The target was a DUF4087 domain-containing protein from unclassified Cyanobacteriota.

Target sequence: MNQKLIKTLGLWVGLMIFSGSPAYAVEKRCGWIDNPTPANWFLTDRNNTWTISAQGGYQAKGMDKIPDVTTGQFIKTNGNYGYACGCMNVTTDKRKKRIIQIQSFTQLKLNQCRTDRSLPPR

Starting minibinder: SEKEEILKILKDINDILSDSIKFLFKAIDEVEEDSEAEKSINYSLQELKDAFRKVQRLIYEVSQ

Backbone model:
Amino acid sequence: MNQKLIKTLGLWVGLMIFSGSPAYAVEKRCGWIDNPTPANWFLTDRNNTWTISAQGGYQAKGMDKIPDVTTGQFIKTNGNYGYACGCMNVTTDKRKKRIIQIQSFTQLKLNQCRTDRSLPPR
Amino acid sequence: SEKEEILKILKDINDILSDSIKFLFKAIDEVEEDSEAEKSINYSLQELKDAFRKVQRLIYEVSQ
Repeated sequence: MNQKLIKTLGLWVGLMIFSGSPAYAVEKRCGWIDNPTPANWFLTDRNNTWTISAQGGYQAKGMDKIPDVTTGQFIKTNGNYGYACGCMNVTTDKRKKRIIQIQSFTQLKLNQCRTDRSLPPR
Repeated sequence: SEKEEILKILKDINDILSDSIKFLFKAIDEVEEDSEAEKSINYSLQELKDAFRKVQRLIYEVSQ
């Protein structure tokens, strides 16, 4: 490969790398995972109550990372709706208090949220 | 019973909260970014989400 092709390829690769950088850092956030009614999902951690989805409107990317939480430790408050405890690796919109992207989800035992003094009681 | 009546009211409040959040999410997409209207809607959404959380806790406590 001649020197001109190598220089051109290096420039294009450099541009792709810079343009691919995410605007938001990935954060681990843990707390109460609420699904109180259809298509309404929230995460309450030590900082905020974050919207994961709201019926008829907003939905975070990667909702498929949330499993059927009713198969784990889960409090049913309305049929199959209710709340659980979990951790998520996410990106966030701090201004609107929304989860932008879910990268992973881990369901925890309810007691992990119940004994966490940084969380609202349940 | 009184318990069942309370639970029905709390679940009706769930639906009110869901509808309110839905309409505020539609409204926030229609207002200017960084406007006073956006700030007011964001504040109202946080209050409604907090109310939703409290209603879930009450339903659990009453159900025990």

All structures and binding outcomes here were computed, not measured.

Step 1, F25K/R53V, ranked far worse than the starting design, the initial baseline. Binder F25 had rested against target T51, A54, Y58 and R98, and binder R53 against target P120 and R122. The variant could not be placed reliably on the target. A lysine beside R98 may have been repelled, but the two substitutions could not be judged separately.

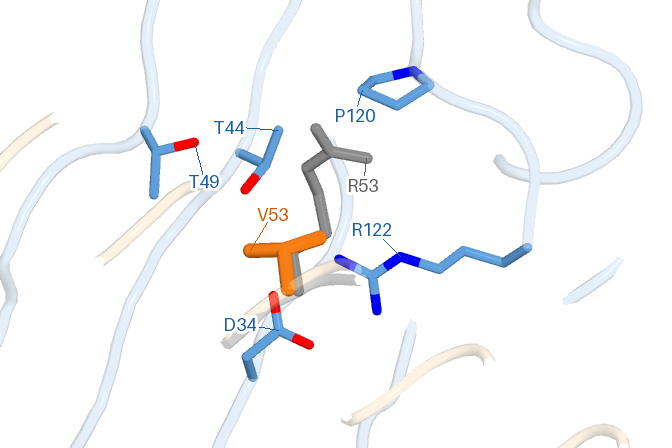
R53V laid onto the earlier pose near target T49, P120 and R122, with the old side chain gray, the new one orange and target residues blue. In every panel, a dashed line is a polar contact in that particular model; a bond that most other predictions lack is treated as absent in the text.

In step 2, F25I/Y60W was computed to be unfavorable. The smaller isoleucine kept target T51 and A54 but no longer reached Y58 or R98. The tryptophan retained target I75 and added R122. Binder S18 also traded its hydrogen bonds to target N40 and Q55 for one to T37, so the cost had several possible sources.

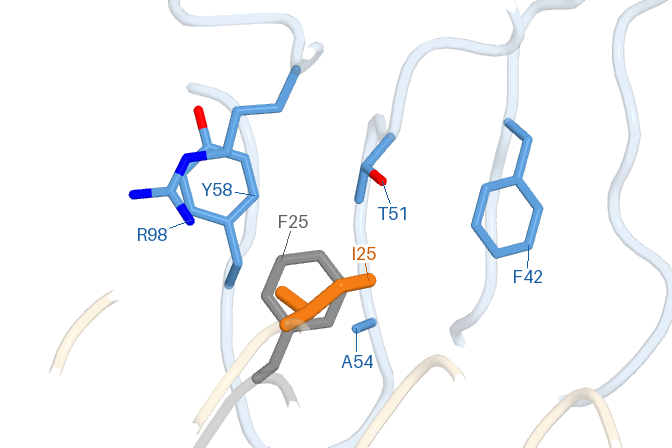
F25I with target T51, A54, Y58 and R98.

Step 3, K49E, was predicted to destabilize the complex severely. Binder K49 had lain against target F42 and T49, hydrogen bonding to T51 and to the backbone of T49 and K97. With glutamate, no dependable binding mode emerged. Backbone carbonyls need a hydrogen-bond donor, which lysine supplies and a carboxylate cannot, and this probably explained the loss.

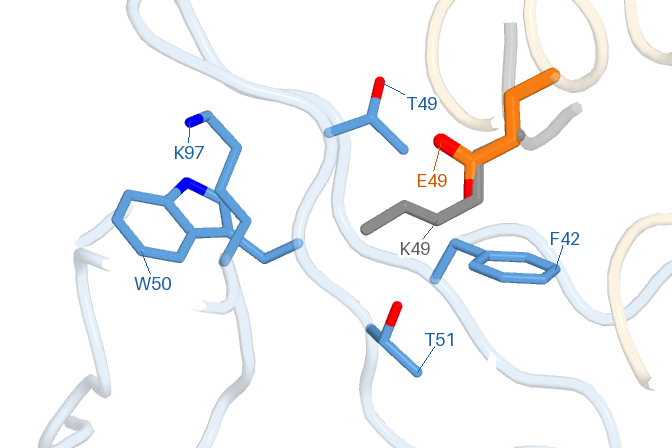
K49E with target F42, T49, T51 and K97.

R53N, in step 4, ranked worse. Asparagine removed the positive charge close to target R122, hydrogen bonded to that residue and stayed against P120. However, binder S18 lost its bonds to target N40 and Q55, and binder N14 left target T37. Relieving the apparent charge conflict may have mattered less than keeping the first helix seated.

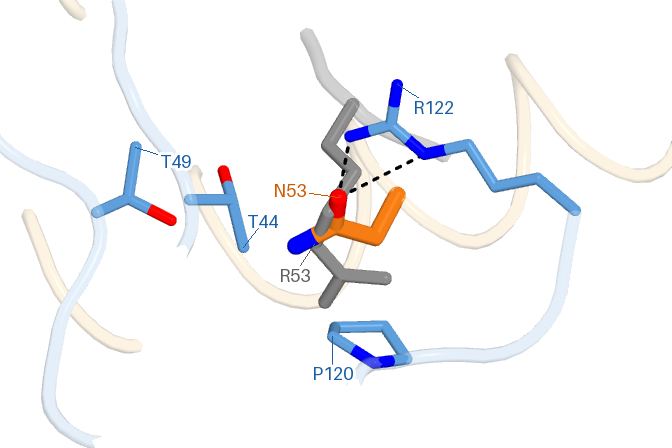
R53N with target P120 and R122.

Step 5 introduced K11E, which was computed to be strongly unfavorable. Binder K11 had only grazed target T77 and N78, and the glutamate grazed N78. Elsewhere, binder F52 lost target T37 and binder Q56 lost target Y83. These small shifts did not explain so large a penalty.

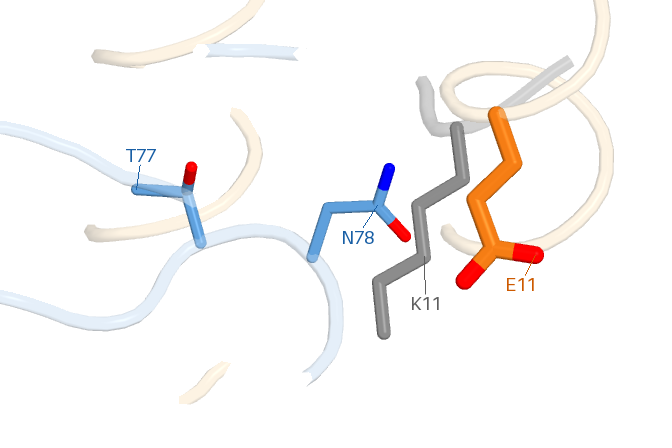
K11E with target T77 and N78.

In step 6, Y43E ranked better and joined the baseline. Neither side chain at this position on the binder's second helix made lasting contact with the target, so contacts offered no explanation. Glutamate might have suited an exposed helical site or the target's nearby basic surface.

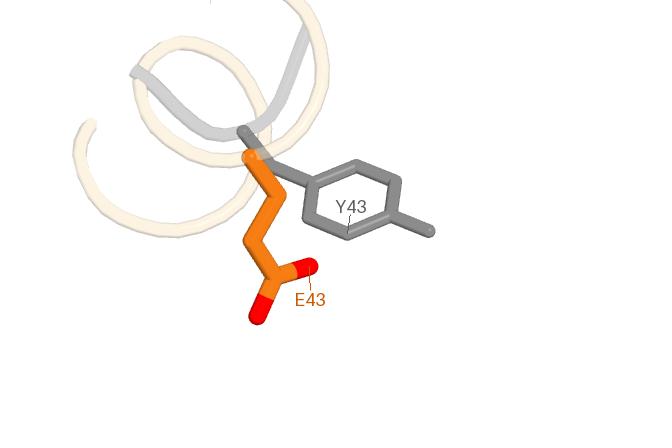
Y43E, with no target residue close enough to be drawn.

N14S, step 7, was predicted to destabilize the complex greatly. Binder N14 had leaned on target T37, and with serine the binder's placement became uncertain. The shorter side chain may have failed to span the gap, though that modest contact hardly accounted for the size of the effect.

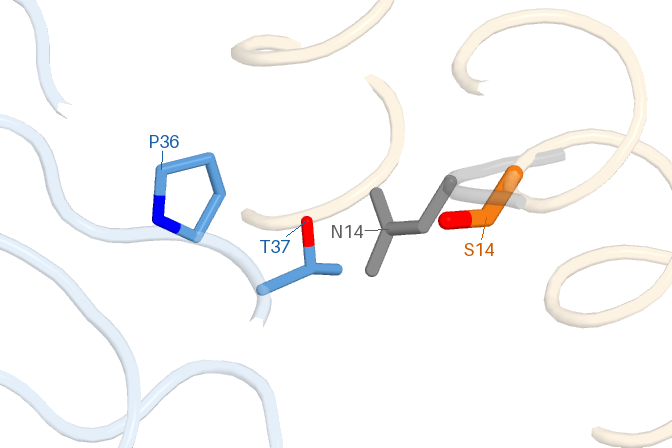
N14S with target P36 and T37.

Step 8, F25M, was computed to be favorable and was carried forward. Methionine kept the contacts with target T51, Y58 and R98, giving up A54. Binder Y60 gained target T77, while binder Q56 lost target Y83. A long, flexible, nonpolar side chain plausibly fitted this patch more comfortably than a rigid ring.

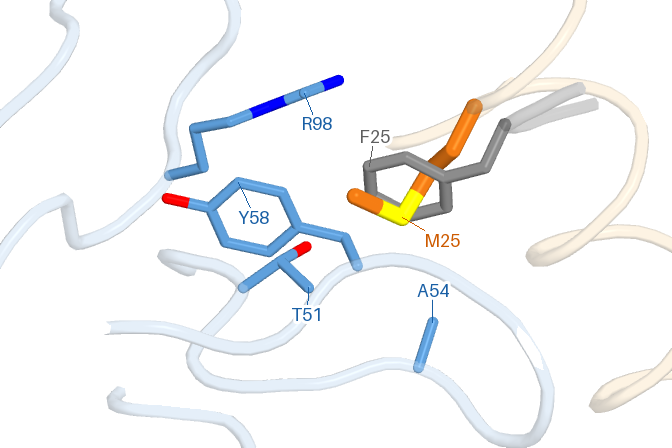
F25M with target T51, A54, Y58 and R98.

K49Q/Q56K ranked far worse in step 9, yielding no trustworthy model of the complex. Glutamine can donate hydrogen bonds, but it lacks the reach and charge that binder K49 had brought to target T49 and T51. Binder Q56 had touched target P36 and hydrogen bonded to T77. Disturbing either site could have been responsible.

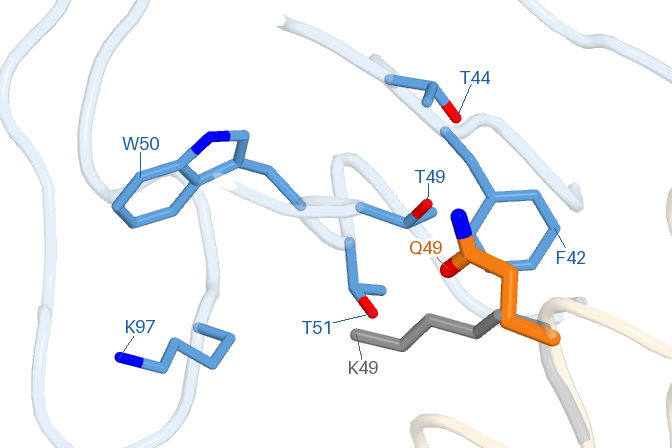
K49Q laid onto the earlier pose, with target F42, T49, T51 and K97.

Step 10 combined E38Q/F52Y and was computed to be highly unfavorable. Neutralizing binder E38 removed its salt bridge to target R95. Binder F52 had nestled among target P36, T37, N40 and F42; tyrosine kept P36 and F42 and hydrogen bonded to T37, but lost N40. Binder S18 also lost its bond to target Q55. The new hydroxyl bond evidently did not offset the combined losses.

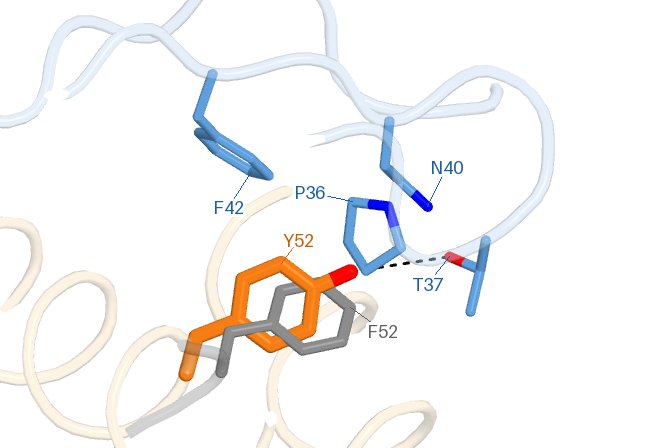
F52Y with target P36, T37, N40 and F42.

For step 11, E38S/Q46A, the prediction was a large destabilization. The salt bridge from binder E38 to target R95 disappeared, as did the light contact of binder Q46 with target N48, T49 and K97. Neither short replacement engaged the target consistently. Together with step 10, this suggested that the acid mattered, although it was never changed alone.

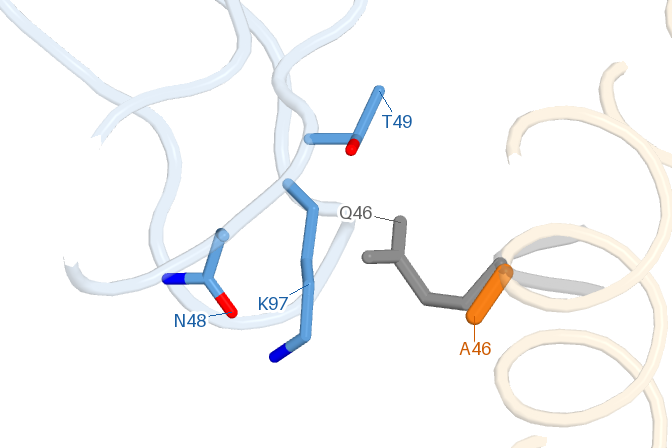
Q46A with target N48, T49 and K97.

In step 12, N42Y/K49Y ranked far worse, and the bound arrangement could not be established. Binder N42 had hydrogen bonded to the backbone of target R95, and binder K49 to target T49 and T51. Bulky rings may have crowded both sites. The result fitted a need for lysine at binder position 49, without isolating it.

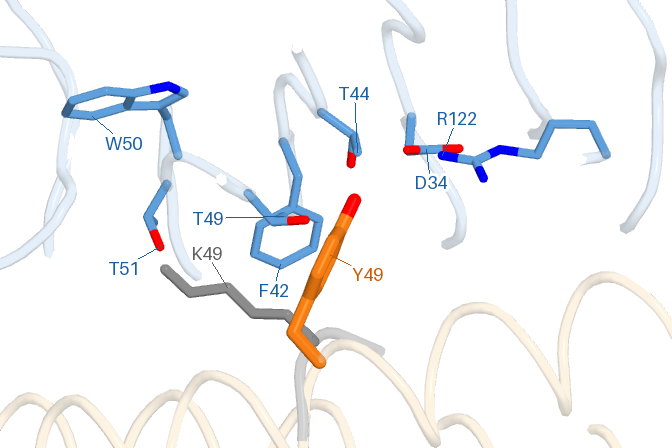
K49Y laid onto the earlier pose, with target F42, T49, W50 and T51.

Step 13, N14E/F52D, was predicted to destabilize the complex markedly. Binder position 14 shifted from target T37 to P36, and the aspartate only skimmed target P36 and F42. Binder S18 lost its bonds to target N40 and Q55, and binder K49 came away from target F42. Putting a small charged group where an aromatic ring had covered nonpolar surface was a likely contributor.

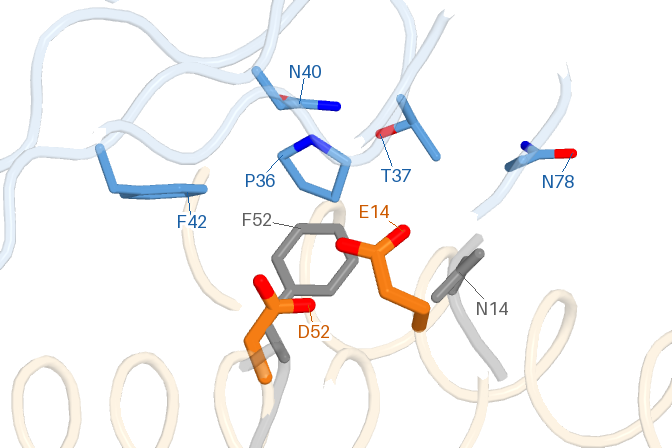
F52D and N14E with target P36, T37, N40 and F42.

K11I/N42V, step 14, was predicted to stabilize the complex, and both substitutions entered the baseline. Isoleucine, like the lysine before it, just brushed target N78. Valine gave up the hydrogen bond to the backbone of target R95 and settled against K96, whose long hydrocarbon stem can accommodate a nonpolar neighbor. Binder E38 also gained target K96, and binder Q46 bonded to the backbone of target T49, while binder D34 kept contact with target R95 without its salt bridge. The contacts changed most around the valine, but credit could not be assigned to it alone.

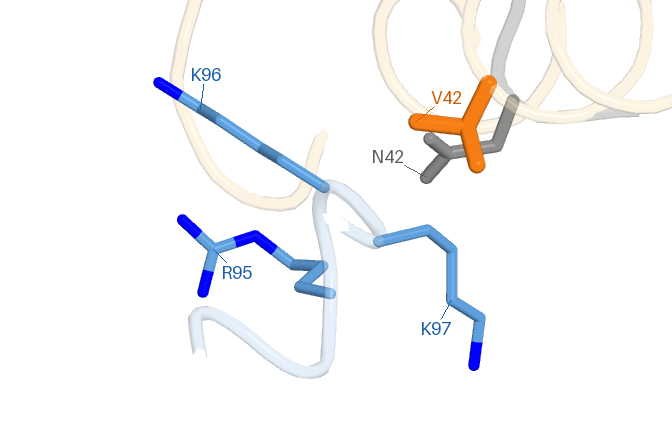
N42V with target R95, K96 and K97.

Step 15, E33D/Q46K, ranked worse. The aspartate in the binder's loop kept the salt bridge to target R95 and added one to K96. The lysine, however, lost the hold Q46 had on target K97 and the T49 backbone, and binder K49 lost its bond to the target K97 backbone. Positive charge near this basic stretch may have outweighed the added salt bridge.

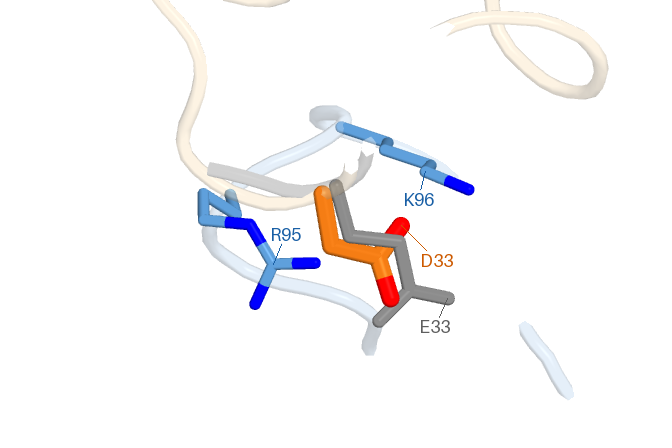
E33D with target R95 and K96.

In step 16, M25L was computed to be unfavorable. Methionine had been lying against target T51, A54 and Y58, whereas leucine made only glancing contact with these and R98. Binder S18 also lost its bond to target Q55. As with isoleucine in step 2, a shorter, branched side chain seemed to fill this patch poorly.

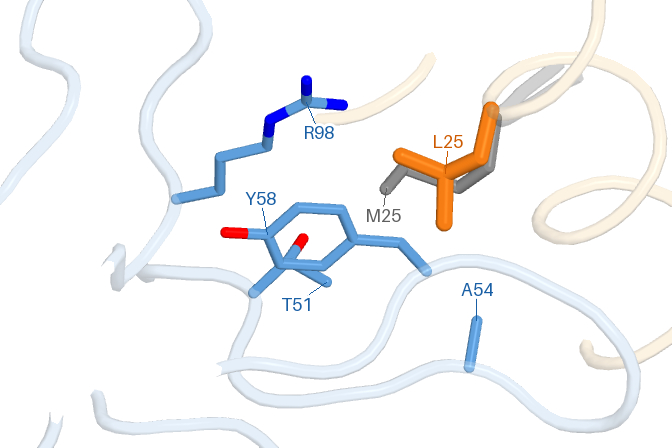
M25L with target T51, A54, Y58 and R98.

The best design overall came from step 14 and carried K11I/F25M/N42V/Y43E. It ranked far better than the start, and its interface was predicted with confidence.

Final minibinder: SEKEEILKILIDINDILSDSIKFLMKAIDEVEEDSEAEKSIVESLQELKDAFRKVQRLIYEVSQ

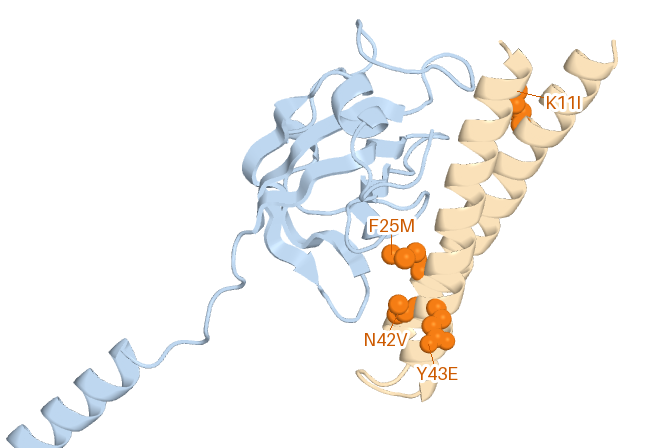
The whole final complex, with the target pale blue, the binder pale orange and side chains that differ from the start as orange spheres.

For this target, the predictions favored a lysine at binder position 49, donating hydrogen bonds to target T51 and the backbone of T49 and K97. They favored methionine over phenylalanine or leucine at position 25, against target T51, A54 and Y58, and supported keeping F52 over target P36, T37, N40 and F42. On the first helix, the best design retained N14 against target T37 and S18 bonded to target N40 and Q55, bonds that several poorer variants lost. On the second, arginine was preferred to asparagine at position 53 despite neighboring target R122, and glutamate to tyrosine at position 43.

The target's basic R95, K96 and R98 were met by the binder acids D29, E33 and E38, with V42 and Q46 alongside, though support for these came from modelled contacts and paired substitutions. The clearest things to avoid were glutamate at binder positions 11 and 49 and serine at 14. Paired substitutions also argued against removing the charge at 38, making 52 polar, or placing lysine at 25 or 46.